Editing a minibinder against a MIP18 family-like protein

The target was a MIP18 family-like domain-containing protein from Sulfurihydrogenibium.

Target sequence: MVQKIYEIMKDIYDPEIPLNFVDLGLIKSITLNGNEVNIVMTLTSPECPLKDVIVQNIQNRILSEIENVEKVNIYFDFTKVWTASDISKEGREKLKKLGWNL

Starting binder sequence: QEDLLEILEFLRRFQRNFEEMASYMERRAEEIEKSGDGNDEKYRYVQEQANYMYRLYDERERRIFERLAEALQQ

Computed backbone of the complex, before any changes:
Amino acid sequence: MVQKIYEIMKDIYDPEIPLNFVDLGLIKSITLNGNEVNIVMTLTSPECPLKDVIVQNIQNRILSEIENVEKVNIYFDFTKVWTASDISKEGREKLKKLGWNL
Amino acid sequence: QEDLLEILEFLRRFQRNFEEMASYMERRAEEIEKSGDGNDEKYRYVQEQANYMYRLYDERERRIFERLAEALQQ
Repeated sequence: MVQKIYEIMKDIYDPEIPLNFVDLGLIKSITLNGNEVNIVMTLTSPECPLKDVIVQNIQNRILSEIENVEKVNIYFDFTKVWTASDISKEGREKLKKLGWNL
Repeated sequence: QEDLLEILEFLRRFQRNFEEMASYMERRAEEIEKSGDGNDEKYRYVQEQANYMYRLYDERERRIFERLAEALQQ
């Protein structure tokens, strides 16, 4: 179950940097409590005006693709500031192929 | 550069993500209209989010198309 959710997050993209949330290093944890999914994550900027749209997009994708999930809880943790060094090696290679400089 | 298929697949996924977010915002705007009372501020907020998101995706998409054009000339 958790691995399937992780794969879904790899197909959801940040609107500011053209990478999925896993490659950006935004996912801190994914856990299950019964039929509820709990995701702790951050964003590239805490002041992102699309936070609620991003939350809804994640919730809708998981609820539509996994039958036994009844609720998806998203918790933002901004205590550690995201930087480009948090991008995975795979993420850096994808950005290079797109010609994207940070 | 022969990364054309990878760039095209990325573009497809990026555009799908945009369409899903846009669909949510359309439904949100419809819900605000149906509620009726005191909605001008909520509606304006959703419009500002949409304008911001459209600008971001348009800019990112344009840069990816430019990269695609460069790859075609290789």

Nothing here was measured in a laboratory: structures and outcomes alike are computed predictions.

The first design made two edits in the binder's first helix, R13K and Y24I. Arg13 had rested against the target's Tyr13, and Tyr24 against its Val53 and Gln56. The pair ranked better than the start and became the running best. Lys13 kept the tyrosine contact and added a salt bridge to target Asp11, while Ile24 kept its neighbours and also reached target Asn57. The binder's Arg28 gained a hydrogen bond to the backbone of target Asp52, and its Arg16 lost a salt bridge to Asp11. Either the new charge pairing or closer packing could explain the gain.

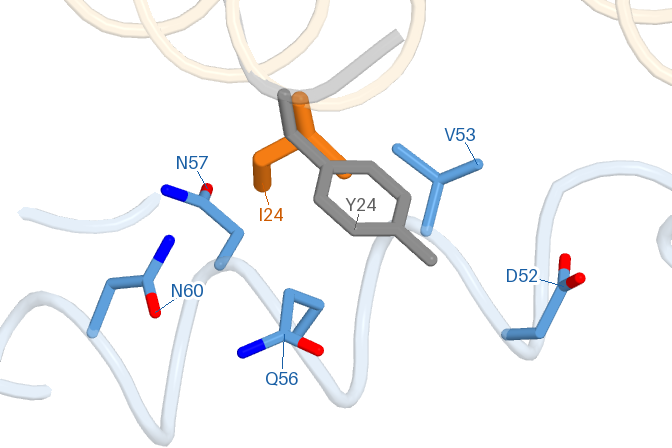
Y24I beside target Val53, Gln56 and Asn57, with the old side chain gray, the new one orange and the target's residues blue. These views use one predicted model apiece and draw its polar contacts as dashes; only those that persist from model to model count as bonds in the text.

Next, E20L replaced a first-helix glutamate that formed a hydrogen bond with target Asn57 and a salt bridge with target Arg61. This design ranked about the same as the running best and was not kept. Leucine only grazed those residues, which suggests that the polar contacts had been worth little, as is common where water competes for them.

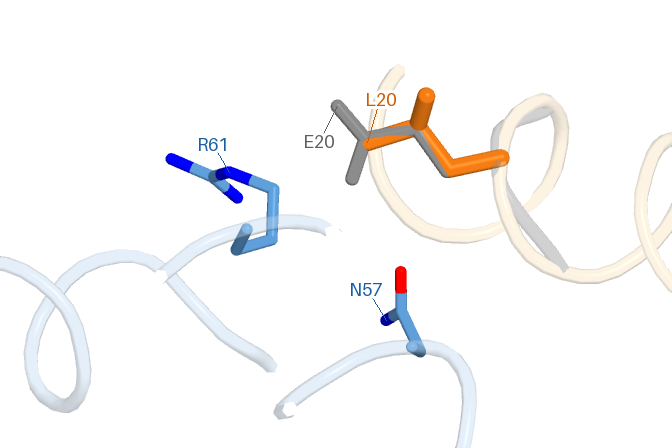
E20L with target Asn57 and Arg61.

On the second helix, R60T and R63F came together. Arg60 had hydrogen-bonded to the backbone of target Pro15 and Glu16, and both arginines had lain against target Trp100. The design ranked far worse. It could not be placed on the target with any confidence, so its contacts are unknown. Losing the arginines' hold on these loops is a plausible cause, though neither edit can be singled out.

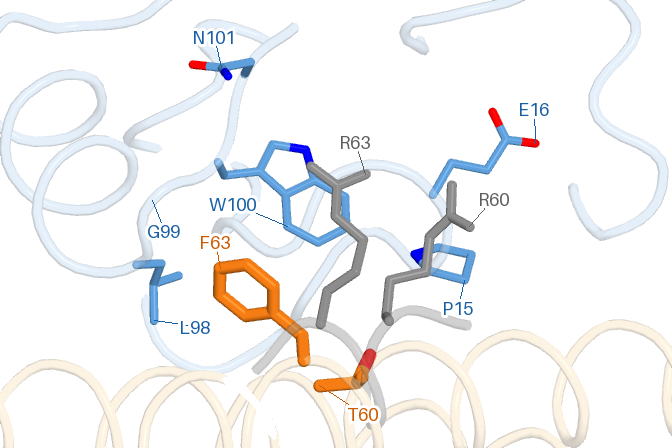
R60T and R63F laid onto the earlier design's pose, near target Pro15, Glu16 and Trp100.

The fourth design combined I7M, K13N and R16E in the first helix. Ile7 had touched target Leu98, Lys13 had engaged target Asp11 and Tyr13, and Arg16 had sat near the like-charged target Arg61. Together the edits ranked worse. Met7 only brushed target Lys97 and Leu98, Asn13 kept the tyrosine contact without the salt bridge, and Glu16 found no steady partner. The lost packing and charge pairing may have outweighed any relief from repulsion.

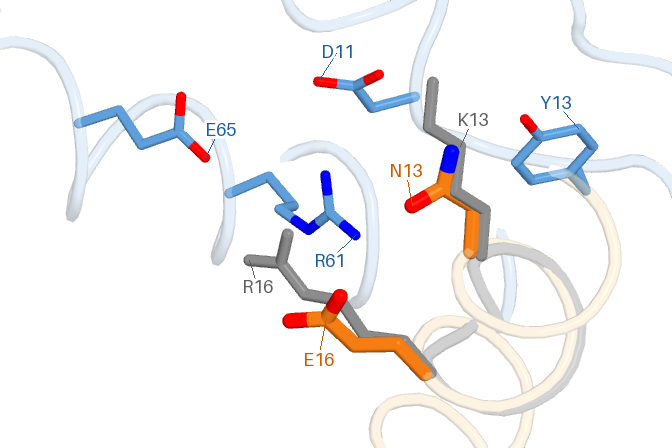
K13N and R16E with target Asp11, Tyr13, Arg61 and Glu65.

M21I changed a first-helix methionine lying among the target's Leu50, Val53 and Asn57. It ranked worse than the running best. Isoleucine still met Val53 and Asn57 but no longer reached Leu50. Methionine's longer, flexible chain probably suits a position that spans a target helix and the loop before it.

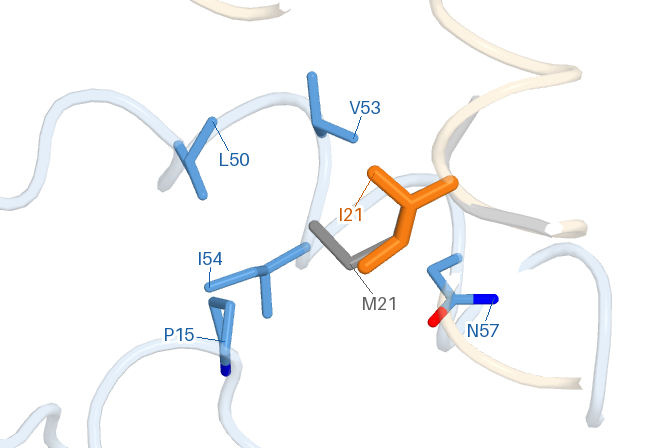
M21I among target Leu50, Val53, Ile54 and Asn57.

N17Q was then paired with Y45F. Asn17, in the first helix, had leaned on target Tyr13 and hydrogen-bonded to its backbone; Tyr45, in the second, had only skimmed target Pro49 and Asp52. The result ranked worse. Gln17 kept the old contacts and added target Ile12 and Asn57, while Phe45 stayed peripheral. However, the binder's Phe14 came away from target Tyr13 and Pro18, so the added contacts may have come at the expense of useful packing nearby.

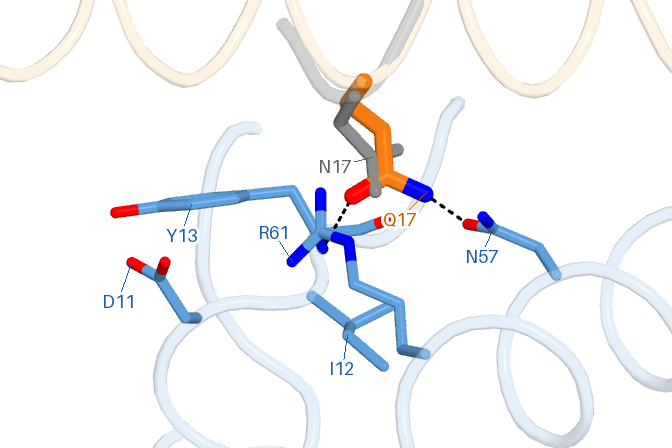
N17Q with target Ile12, Tyr13 and Asn57.

With R28Q, the first helix gave up an arginine that held target Asp52 through a salt bridge and a backbone hydrogen bond. This design ranked worse. Glutamine made only faint contact with target Val53 and Gln56, and the binder's Gln49 lost its hydrogen bonds to target Pro49 and Asp52. The arginine appeared to support a polar network involving both binder helices.

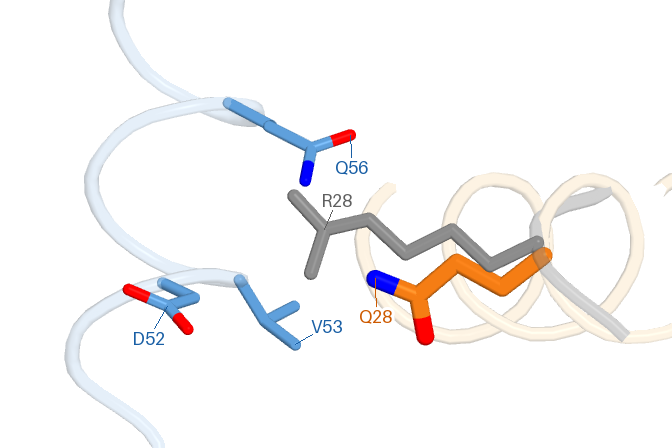
R28Q near target Asp52, Val53 and Gln56.

The eighth design carried N17F, Y45K and R67N. Asn17 had bonded to the backbone of target Tyr13, Tyr45 had hovered by target Pro49 and Asp52, and second-helix Arg67 had bonded to the backbone of target Lys97 while touching Leu98. The combination ranked worse. Phe17 lay against target Ile12 and Tyr13, Lys45 formed a salt bridge with Asp52, and Asn67 moved to the target's Leu98 backbone and Gly99. Phenylalanine's side chain cannot supply asparagine's hydrogen bond, which is one possible cost among the three edits.

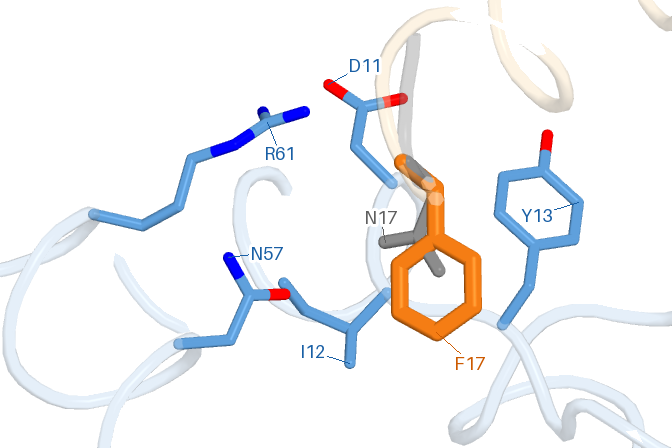
N17F beside target Ile12, Tyr13 and Asn57.

Near the binder's amino terminus, D3Y replaced an aspartate that scarcely reached target Lys97. The ranking hardly moved, and the running best stayed as it was. Tyrosine did settle against the lysine, but packing on a flexible side chain at the edge of the site apparently added little.

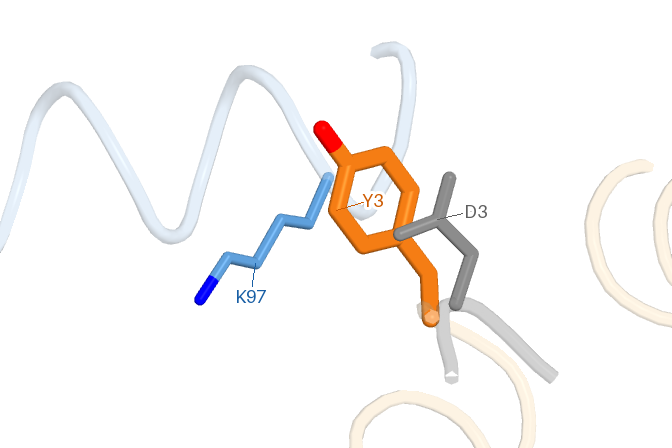
D3Y with target Lys97.

R16Q, R28H and Q49H were tried as a group. Arg16 had been close to target Arg61, and Arg28 had paired with target Asp52. Gln49, in the second helix, had hydrogen-bonded to the target's Asp52 and Pro49 backbone and touched its Leu50. This design ranked far worse. Gln16 had no stable contact, His28 bonded to target Gln56 instead, and His49 retained only Pro49 and Leu50. The binder's Phe14 also left target Pro18. Releasing Asp52 from both sides is a likely contributor, consistent with R28Q.

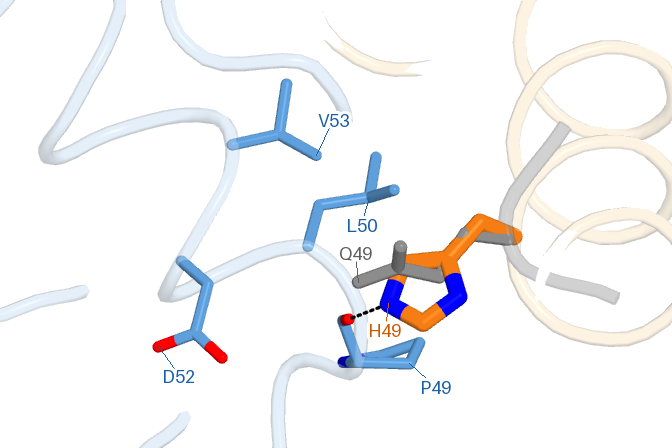
Q49H with target Pro49, Leu50, Asp52 and Val53.

F10I exchanged a first-helix aromatic ring that contacted the target's Tyr13, Pro18 and Leu98 for a smaller, branched side chain. The design ranked far better and became the running best. Ile10 nestled against target Lys94 and Leu98. The binder's Phe14 and Tyr57 both gained contact with target Pro15, and its Arg16 regained the salt bridge to target Asp11, although its Gln49 left target Leu50. Removing bulk may have let the neighbouring side chains sit more closely on the Pro15 loop.

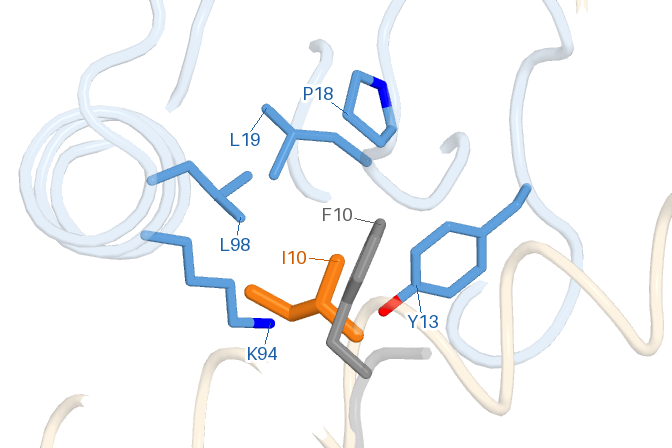
F10I among target Tyr13, Pro18, Lys94 and Leu98.

On that background, M25I altered a first-helix methionine resting on target Val53. It ranked worse. Isoleucine still touched Val53, and the differences lay elsewhere: the binder's Leu11 and Phe14 gained packing, while its Asp3 left target Lys97, its Tyr57 left target Pro15, and its Arg60 lost the bond to target Glu16's backbone. The local contacts did not explain the result.

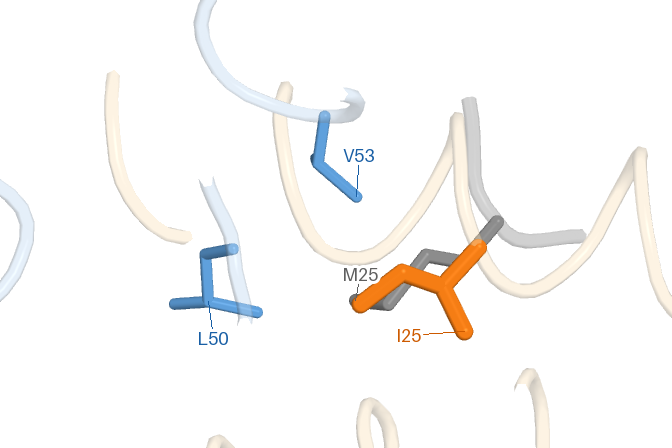
M25I beside target Leu50 and Val53.

Y45L substituted the second-helix tyrosine lying just within reach of target Pro49 and Asp52. It ranked about level with the running best and was not carried forward. Leucine made no lasting contact, while the binder's Met21 picked up target Ile54. Position 45 seemed to contribute little in this setting.

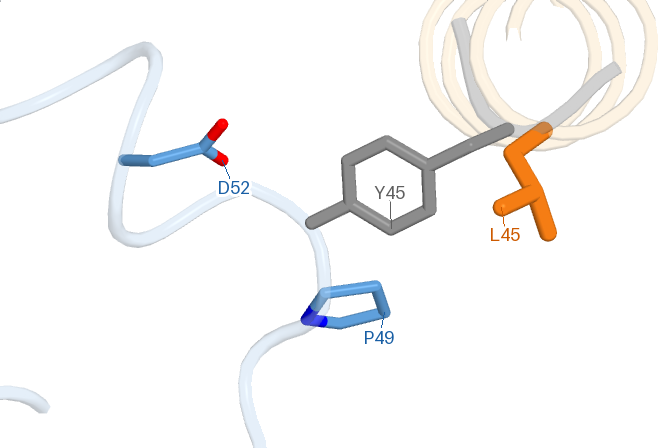
Y45L near target Pro49 and Asp52.

R28S put a short polar side chain in place of the arginine paired with target Asp52. Against the running best, it ranked far worse. Serine had no steady hold on the target, and the binder's Gln49 lost its hydrogen bond to Asp52. More distant contacts shifted much as they had with M25I. As with glutamine and histidine here, the likely shortcoming was a lack of the reach and positive charge needed to engage the aspartate.

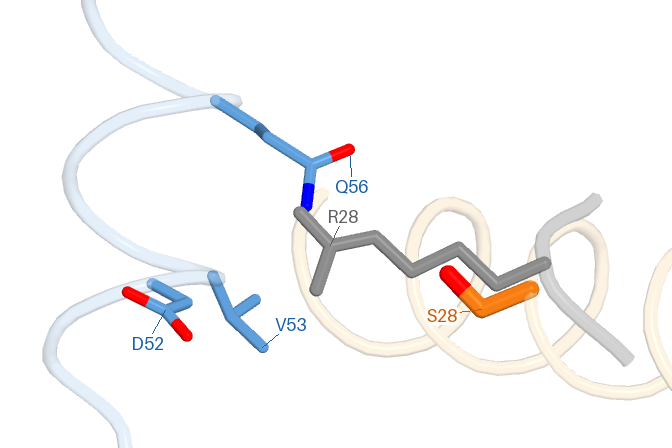
R28S with target Asp52, Val53 and Gln56.

In the second helix, L56E changed a leucine that lay across target Pro15 and Glu16. This edit ranked worse. The new glutamate lost the proline contact and sat close to Glu16, and the binder's Arg16 lost its salt bridge with target Asp11. Trading hydrophobic packing for neighbouring negative charges probably accounted for the decline.

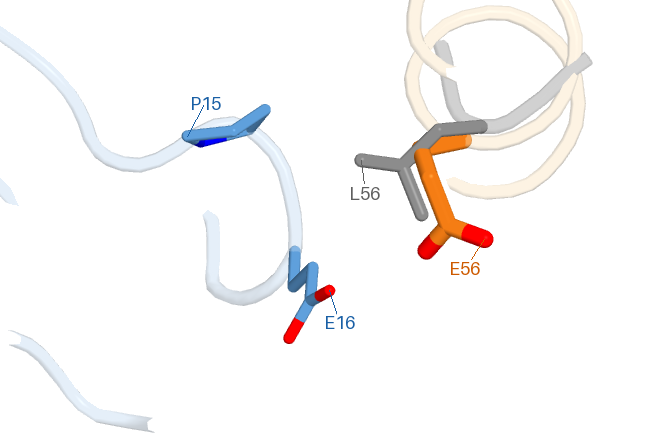
L56E beside target Pro15 and Glu16.

One helical turn along, R60H replaced the arginine that bonded to the backbone of target Glu16 and pressed against that residue and target Trp100. The design ranked worse. Histidine preserved those contacts, but the binder's Phe14 and Tyr57 lost target Pro15, and its Ile64 lost target Pro18. Perhaps the shorter side chain could keep its hydrogen bond only by disturbing the surrounding fit.

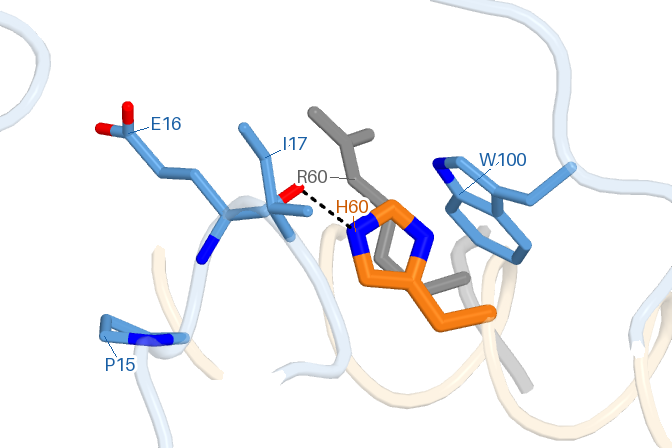
R60H with target Pro15, Glu16 and Trp100.

N17T and Y52W changed one residue on each helix. Asn17 had hydrogen-bonded to the target's Tyr13 backbone and Asn57, and Tyr52 had covered its Pro49 and Leu50. The pair ranked about the same and was set aside. Thr17 kept the backbone bond without the one to Asn57, and Trp52 covered the same loop residues. Preserving those roles may have been enough, even though the binder's Arg16 and Tyr57 lost target Asp11 and Pro15, respectively.

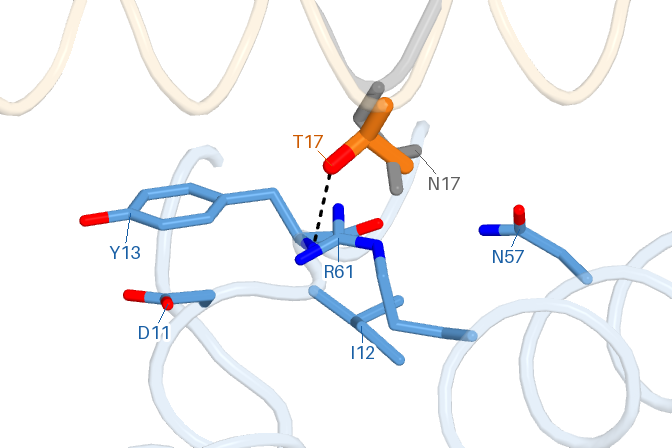
N17T near target Ile12, Tyr13 and Asn57.

Another design brought together E6V, F14Y and M25I in the first helix. Glu6 had formed a salt bridge with target Lys97, Phe14 had sat among target Tyr13, Pro15 and Pro18, and Met25 had touched target Val53. This combination ranked better, and all three edits joined the running best. Val6 touched Lys97 without the charge pairing, Ile25 stayed on Val53, and Tyr14 kept the ring's packing while adding a hydrogen bond to the Pro15 backbone. The binder's Met21 gained target Ile54, and its Asn17 lost the bond to target Asn57. Tyrosine's hydroxyl is an appealing explanation, especially as M25I alone had ranked worse, but no design separated F14Y from its companions.

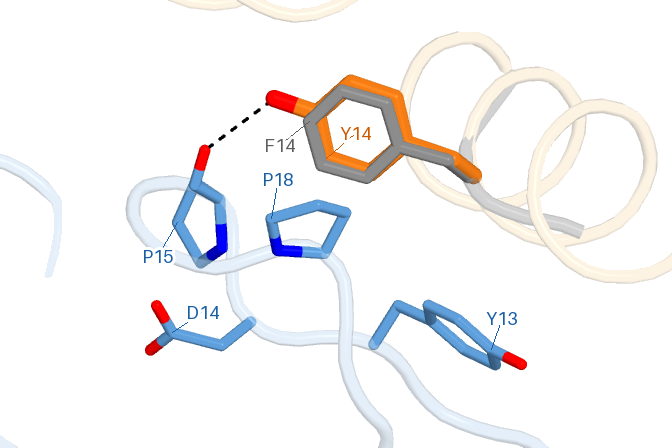
F14Y among target Tyr13, Asp14, Pro15 and Pro18.

That design was the best overall. Carrying E6V, F10I, R13K, F14Y, Y24I and M25I, it ranked far better than the start, and its interface was predicted with confidence.

Final binder sequence: QEDLLVILEILRKYQRNFEEMASIIERRAEEIEKSGDGNDEKYRYVQEQANYMYRLYDERERRIFERLAEALQQ

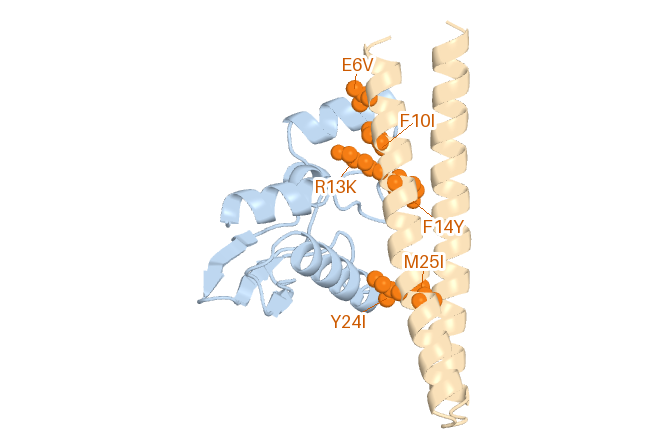
The whole final complex, with the target pale blue, the binder pale orange and the side chains that differ from the start shown as orange spheres.

For this target, the predictions favor a binder that fits closely around the loop from Tyr13 to Pro18 and hydrogen-bonds to its backbone. On the binder, that means isoleucine over phenylalanine at 10, the clearest single gain, an aromatic ring at 14, a small hydrogen-bonding residue such as asparagine or threonine at 17, leucine at 56 and arginine at 60. The best design also used Lys13 to pair with target Asp11, and Ile7, Arg63, Ile64 and Arg67 to cover the target's Leu98 and Trp100 region, though none of these was tested alone.

Around the target's Leu50, Asp52 and Val53, the predictions favor a long, flexible hydrophobic side chain at binder position 21 and arginine at 28, with Gln49 sharing the hold on the aspartate. Binder positions 3, 20 and 45 appeared more tolerant. The changes to avoid, by these predictions, are shortening the binder's Arg28 or Arg60, placing a negative charge beside target Glu16, and probably enlarging binder position 17. A new contact is best judged together with what it displaces, since several designs gained contacts and still ranked worse.